# Nanobody substitutions against a DUF4377 protein

The target is a DUF4377 domain-containing protein from Bacteroidota.

Target sequence: MKKMKTILKGAFPVLALAVLTQCTTTPKTTSGDQKTFIVGPQTADCTGVAPMKCLQVKENASENWTNFYSNIEGFTYEPGYEYVLQVKTEKIANPPADGSSIKYTLIKQISKTKK

The site spans strands and loops. It includes the target's T47–M52 stretch, a patch around F37 and F68, the adjoining Y69–N71 segment, and I92 with S100–Y104.

Starting nanobody: QVQLVESGGGLVQAGGSLRLSCAASGFIFSAYQMGWYRQAPGKQRELVAAIDVNGNTFYADFVKGRFTISRGNAKNTVYLQMNSLSVEDTAVYYCATAHQEGIGSEPKHYWGQGTQVTVSS

A model of the two together, with the target as the first chain:
Amino acid sequence: MKKMKTILKGAFPVLALAVLTQCTTTPKTTSGDQKTFIVGPQTADCTGVAPMKCLQVKENASENWTNFYSNIEGFTYEPGYEYVLQVKTEKIANPPADGSSIKYTLIKQISKTKK
Amino acid sequence: QVQLVESGGGLVQAGGSLRLSCAASGFIFSAYQMGWYRQAPGKQRELVAAIDVNGNTFYADFVKGRFTISRGNAKNTVYLQMNSLSVEDTAVYYCATAHQEGIGSEPKHYWGQGTQVTVSS
Repeated sequence: MKKMKTILKGAFPVLALAVLTQCTTTPKTTSGDQKTFIVGPQTADCTGVAPMKCLQVKENASENWTNFYSNIEGFTYEPGYEYVLQVKTEKIANPPADGSSIKYTLIKQISKTKK
Repeated sequence: QVQLVESGGGLVQAGGSLRLSCAASGFIFSAYQMGWYRQAPGKQRELVAAIDVNGNTFYADFVKGRFTISRGNAKNTVYLQMNSLSVEDTAVYYCATAHQEGIGSEPKHYWGQGTQVTVSS
């Protein structure tokens, strides 16, 4: 039997009133939510939901390494190298007051230095 | 807000199988490790399985190859396939995630309401 009603028709009638070309502005593709990350040559043991390996990250050279529990989309990590990355940060459109979810995306690998 | 909603629990005879699902919303699902915990009455909550963003998995020793965690990032869903169930697997099963709010902070943990799994002999 073809699945009974696995398909729900969520029909929003698209009263696509033509948005009369209301692009208010062309947003920049690179927003002010860019950061520079320094990524260390070794991971550290850490615990998120379960034991894991955390990238070691800092935002400038004078800081100490800290555990990074997230992912940088588009970045391929290779142990033994220190990286300087330019990353984009994005929050959910209506972020909670505590700011609980951030997406990190690689914009540019500025350097990759064997250590 | 982070929401985790478990489903697929129920009553099953020993040796049987169940598949749990957890629908996630309110965060960027593909960016975070996901996991399953369980809690039997009178016991502490314990890790069952976890899966990271790259698909690498972790299993508690008691799983012994019987359970498989997986994730469907397009559906914002994490799964737990449970085979060869025994009465010792009777528990409330919770979906979990952990988020770091910023560089240098400790992760905050989030839990679903749980789904009951009952294995009869």

All structures and binding effects here are predicted by computation, and none is measured. Numbering is sequential along each chain, not by an antibody scheme. Target residues are labelled as such, and the rest belong to the nanobody. Each candidate is made from and compared with the working design, the best so far.

## CDR1 and CDR3 around target Y69 and S101

Candidate 1 combines Y32L in CDR1 with G35K in the framework, and predicted binding is greatly reduced. In the starting design, Y32 rests against target S101 and hydrogen-bonds to the backbone of target I102, while G35 grazes target V49. The variant has no reliable modelled pose. Losing the ring or crowding the space beside glycine could each be responsible.

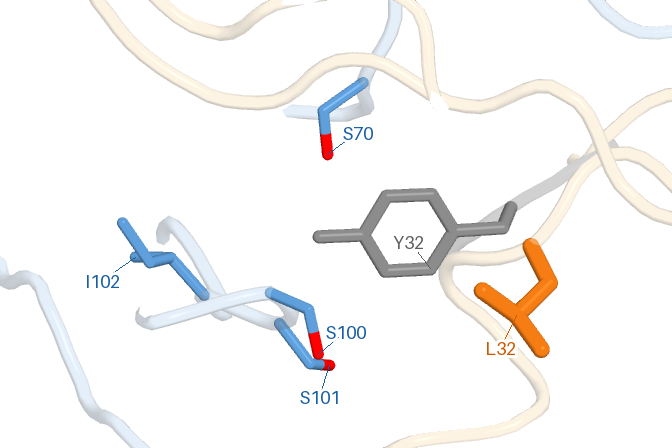
Y32L laid onto the earlier pose near target S70 and S100–I102, with the old side chain gray, the new one orange and target residues blue. In every panel, a dashed line is a polar contact in that particular model; the description keeps to bonds found in a majority of the models.

Candidate 2, E101G in CDR3, leaves predicted binding essentially unchanged. E101 only brushes target S100 and I102, and glycine keeps the latter touch, so the acidic side chain seems to add little. The working design keeps E101.

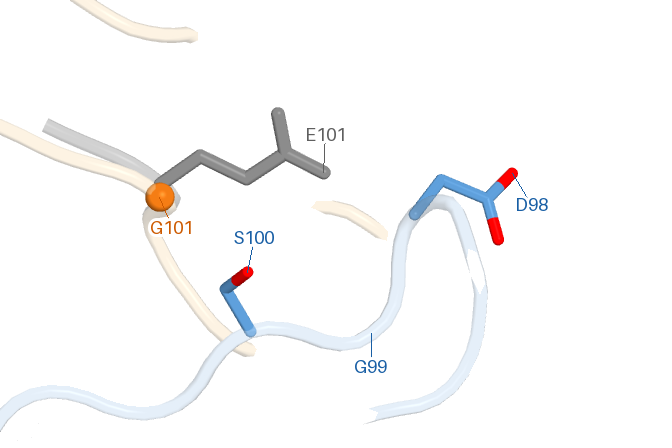
E101G beside target D98, G99 and S100.

Candidate 3 pairs I28T with A31G in CDR1 and is predicted to be tolerated, without a gain. Threonine gives up packing against target I92 but keeps the hydrogen bond to target S101, which uses the nanobody's backbone. G31 lightly touches target S70 and N71, where A31 has no steady contact. Neither substitution is kept.

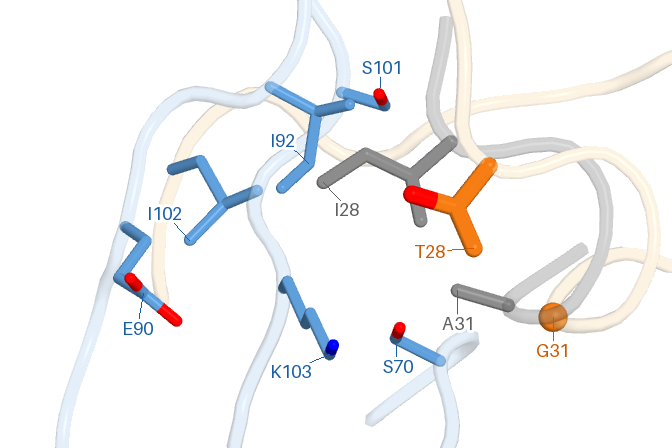
I28T and A31G with target S70, I92 and S101.

Candidate 4, Q100V in CDR3, is disfavored by the calculation. Q100 hydrogen-bonds to the backbone of target N67 and Y69 and also lies against that tyrosine. Valine preserves the packing but has no polar group for the bonds, which probably explains the loss.

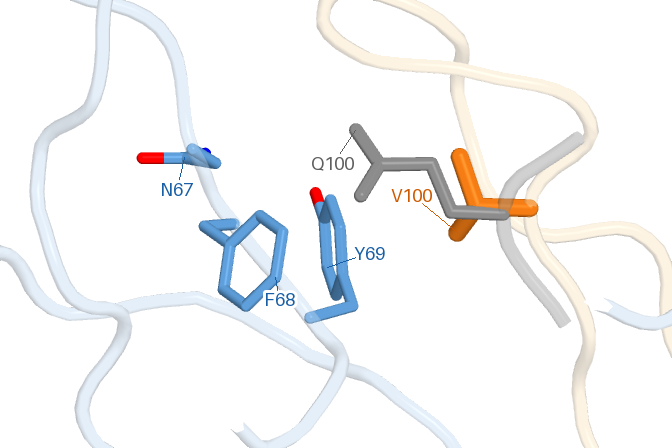
Q100V beside target N67, F68 and Y69.

Candidate 5, K108R in CDR3, is neutral in the calculation and is not kept. Both side chains are positively charged, and neither makes steady contact with the target.

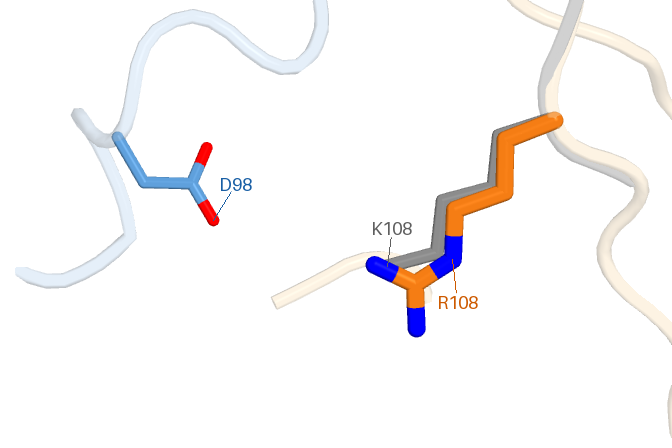
K108R shown with target D98.

Candidate 6, Y32Q with G35L, is predicted to be severely damaging. No dependable pose emerges, so the fate of the Y32 contacts with target S101 and I102 cannot be read. As in candidate 1, an aromatic ring is removed and glycine is enlarged, and the two effects cannot be separated.

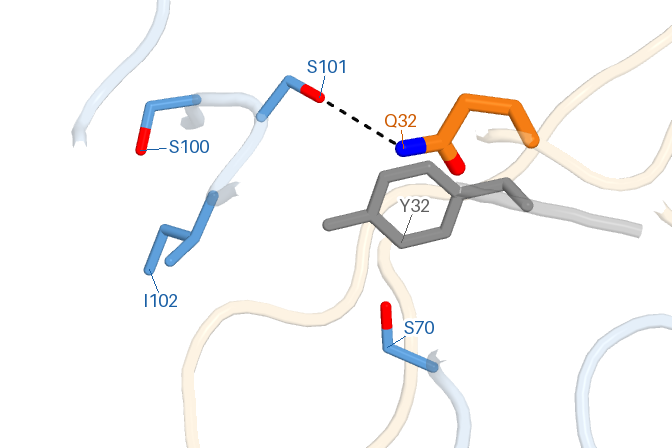
Y32Q with target S70 and S100–I102.

Candidate 7 makes Q100Y and I103V in CDR3, and predicted binding is reduced. Y100 lies against target Y69 and S70 but lacks glutamine's bonds to the target backbone. V103 keeps isoleucine's contacts with target F37 and F68 and adds target V57 and E59. The missing bonds are a plausible cause, given Q100V, though either substitution may contribute.

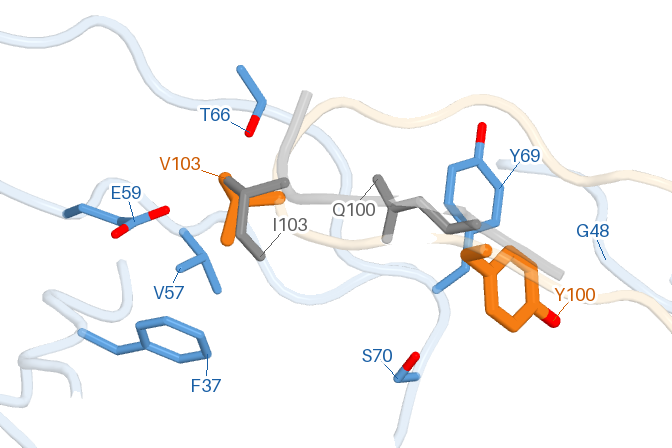
Q100Y and I103V among target F37, V57, E59, Y69 and S70.

Candidate 8 joins I28V with E101T and is favored by the calculation. V28 retains the packing with target I92 and the backbone bond to target S101, and also meets target K103. T101 settles against target G99, replacing glutamate's glancing contacts. Elsewhere, Y32 now lies against target Y69 and S70, and Q33 against target A50. The shorter side chains may let the loops seat more closely, but neither can be credited alone. Both enter the working design.

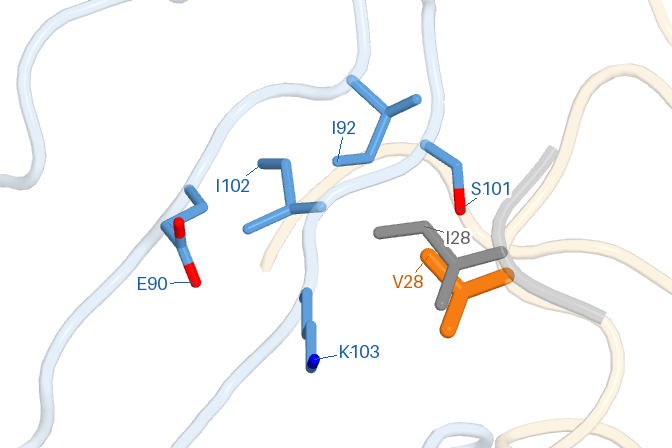
I28V beside target I92, S101 and K103.

With candidate 9, Y32R, predicted binding falls sharply. The ring's packing with target Y69 and S70 gives way to a faint touch on target S101. A flexible, charged chain appears to be a poor replacement for a broad aromatic face here.

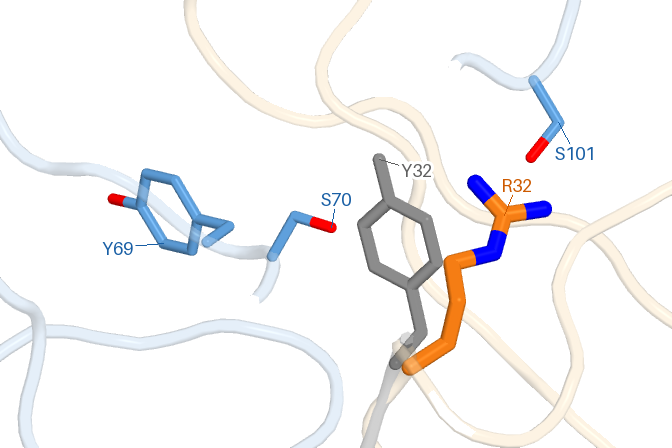
Y32R with target Y69, S70 and S101.

Candidate 10, A98L in CDR3, is predicted to be damaging. Alanine sits against target G48, and leucine extends to target Y69 as well. Meanwhile, Y32 shifts from target Y69 and S70 toward target S101 and I102, and V28 loses target K103. The added bulk seems to disturb its neighbors' fit.

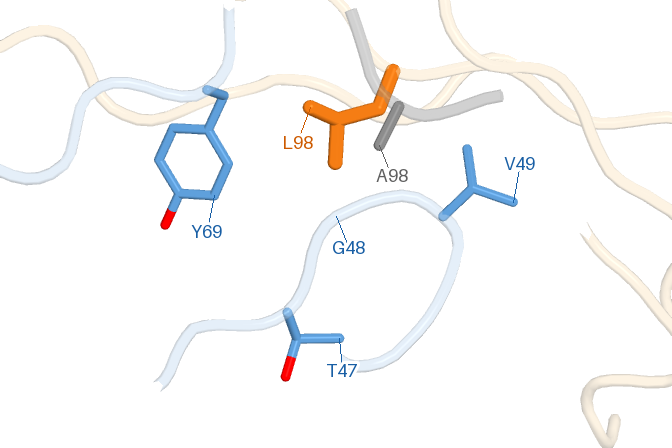
A98L near target T47–V49 and Y69.

The calculation also disfavors candidate 11, Y32F. Without the hydroxyl, the ring contacts target I92 and S101 instead of target Y69 and S70. Q33 loses its bond to the backbone of target A50 and its packing with target A50 and M52, although E106 gains a hydrogen bond to target Y69. The penalty is smaller than for arginine, suggesting that both ring and hydroxyl matter.

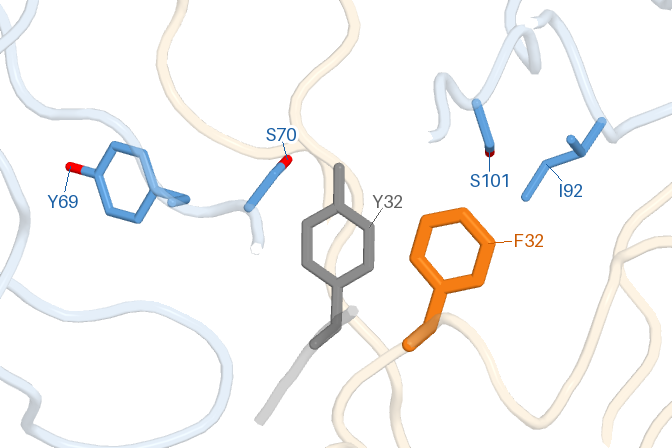
Y32F among target Y69, S70, I92 and S101.

## CDR2 and the edges of CDR3

Candidate 12, F58Q in CDR2, is predicted to be advantageous. Phenylalanine only skims target A50 and P51, whereas glutamine hydrogen-bonds to the backbone of target P51. Proline's carbonyl can accept a bond from an amide, which probably suits this spot better than a loosely placed ring. Q58 joins the working design.

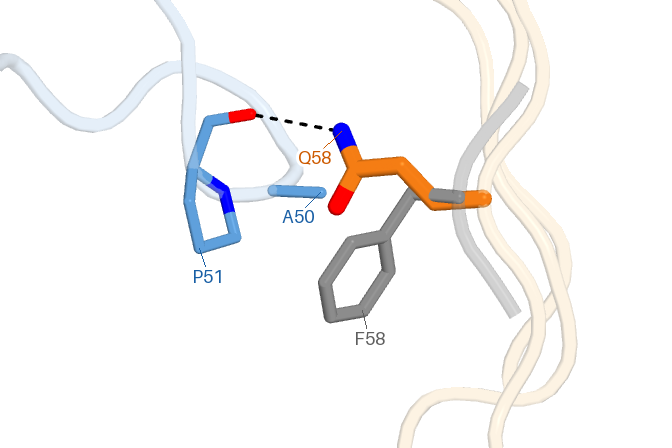
F58Q beside target A50 and P51.

Candidate 13 makes Y110W at the end of CDR3, and predicted binding is improved. Tyrosine has only a marginal contact with target D98, and tryptophan has no persistent target contact, so the contacts do not explain the gain. W110 is carried forward.

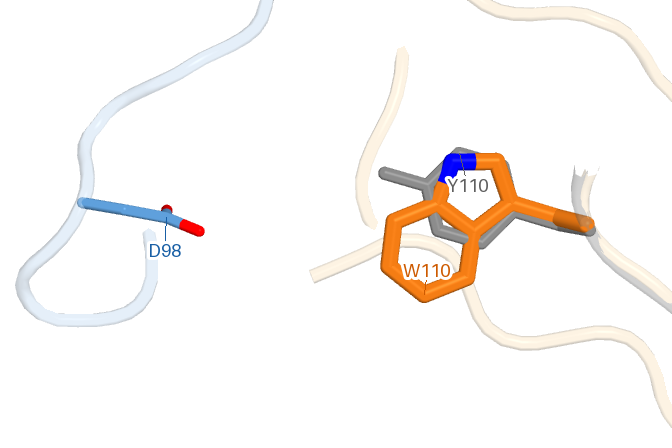
Y110W shown with target D98.

Candidate 14, G104R in CDR3, leaves predicted binding about the same. Glycine just reaches target T66, while arginine forms salt bridges with target E59 and E63, and the I103 backbone gains a bond to target T66. The cost of ordering and desolvating a long charged chain may offset these additions. The working design keeps G104.

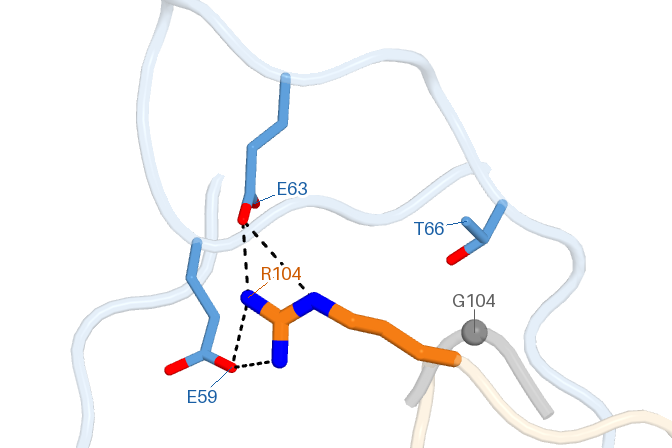
G104R with target E59, E63 and T66.

## The loops facing target F68–N71

Candidate 15, Y32L alone, is strongly disfavored by the calculation. Leucine keeps contact with target S70 but loses target Y69. The V28 packing and H99 hydrogen bond with target S101, both present in the working design, also disappear, while A31 gains a backbone bond with target N71. With G35 intact, this shows that replacing the tyrosine is enough for a large predicted loss.

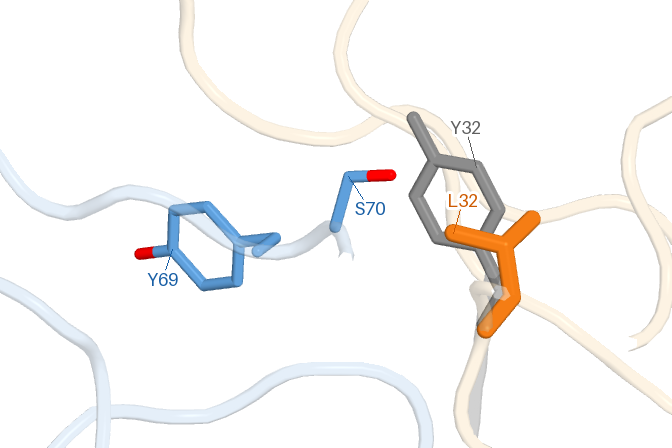
Y32L beside target Y69 and S70.

In candidate 16, Q100L, predicted binding is greatly reduced. Leucine loses the bonds to the backbone of target N67 and Y69 and the packing on that tyrosine, and merely grazes target S100–I102. H99 also loses its hold on target S101, and new contacts from A31, Y32 and A98 do not make up the difference. Together with the valine and tyrosine variants, this suggests that glutamine's amide anchors CDR3.

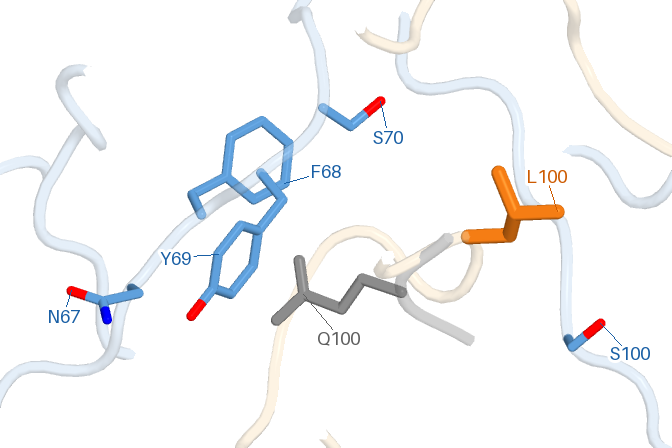
Q100L near target N67–S70 and S100.

Candidate 17, I103M, is predicted to be damaging. Methionine keeps target F37 and F68 and adds target V57 and E59, while V28 loses its packing with target S101. Valine makes the same additions in candidate 7, so a wider spread of contacts need not mean a better fit. Isoleucine's particular shape may suit this aromatic patch.

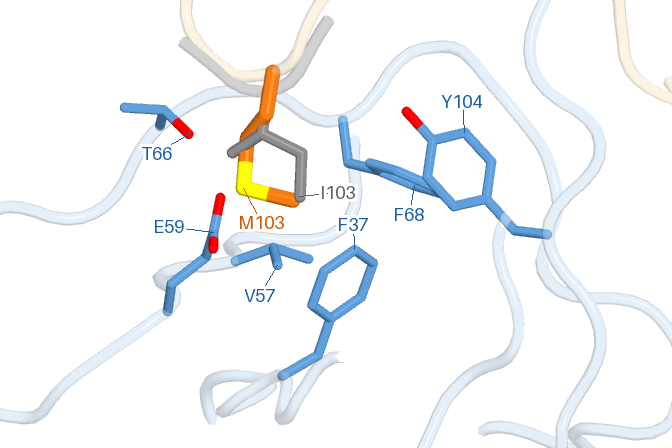
I103M among target F37, V57, E59 and F68.

Candidate 18, A31L, is heavily disfavored by the calculation. In the working design, alanine lightly touches target Y69, S70 and N71. Leucine instead meets target K103, which V28 loses, and Y32 moves from target Y69 and S70 to target S101. Since glycine is tolerated here alongside I28T, the likely problem is bulk that rearranges CDR1.

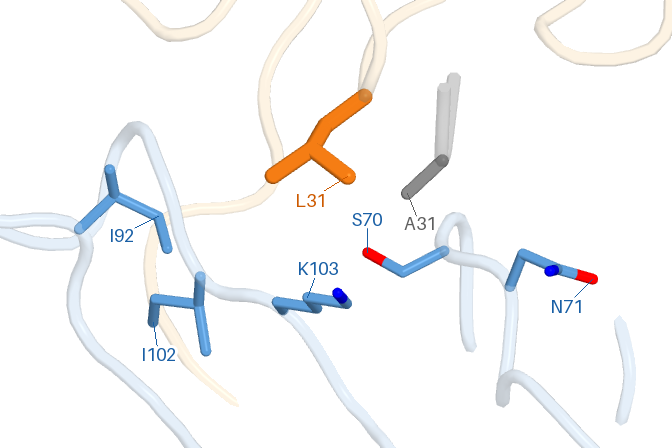
A31L with target S70, N71 and K103.

## The whole interface

The best design is candidate 13, which carries I28V, F58Q, E101T and Y110W. Its predicted binding is greatly improved over the start, and its interface is modelled with confidence.

Final nanobody: QVQLVESGGGLVQAGGSLRLSCAASGFVFSAYQMGWYRQAPGKQRELVAAIDVNGNTQYADFVKGRFTISRGNAKNTVYLQMNSLSVEDTAVYYCATAHQTGIGSEPKHWWGQGTQVTVSS

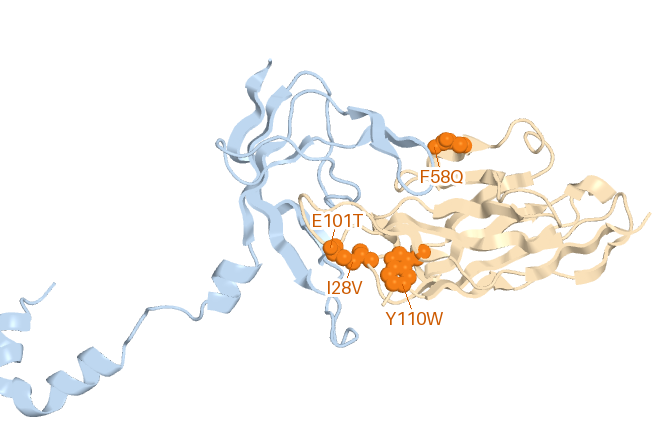
The final complex, with the target pale blue, the nanobody pale orange and the side chains from I28V, F58Q, E101T and Y110W as orange spheres.

The predictions favor a binder that offers polar side chains to this target's backbone. Q100 bonds to target N67 and Y69, while Q33, Y37, Q58 and H109 bond along target G48–P51. Of these, only positions 58 and 100 are varied, and glutamine is the preferred residue among those tried at each.

For packing, the calculation prefers tyrosine at 32 against target Y69 and S70, isoleucine at 103 against target F37 and F68, and small side chains at 31 and 98. V28 and T101 are favored as a pair, and W110 is favored without a clear structural reason. The predictions argue against replacing Y32, trading the Q100 amide for a hydrophobic group, or placing leucine at 31 or 98. Extra contacts, even salt bridges, bring no assured predicted gain, so each is best judged alongside what it displaces.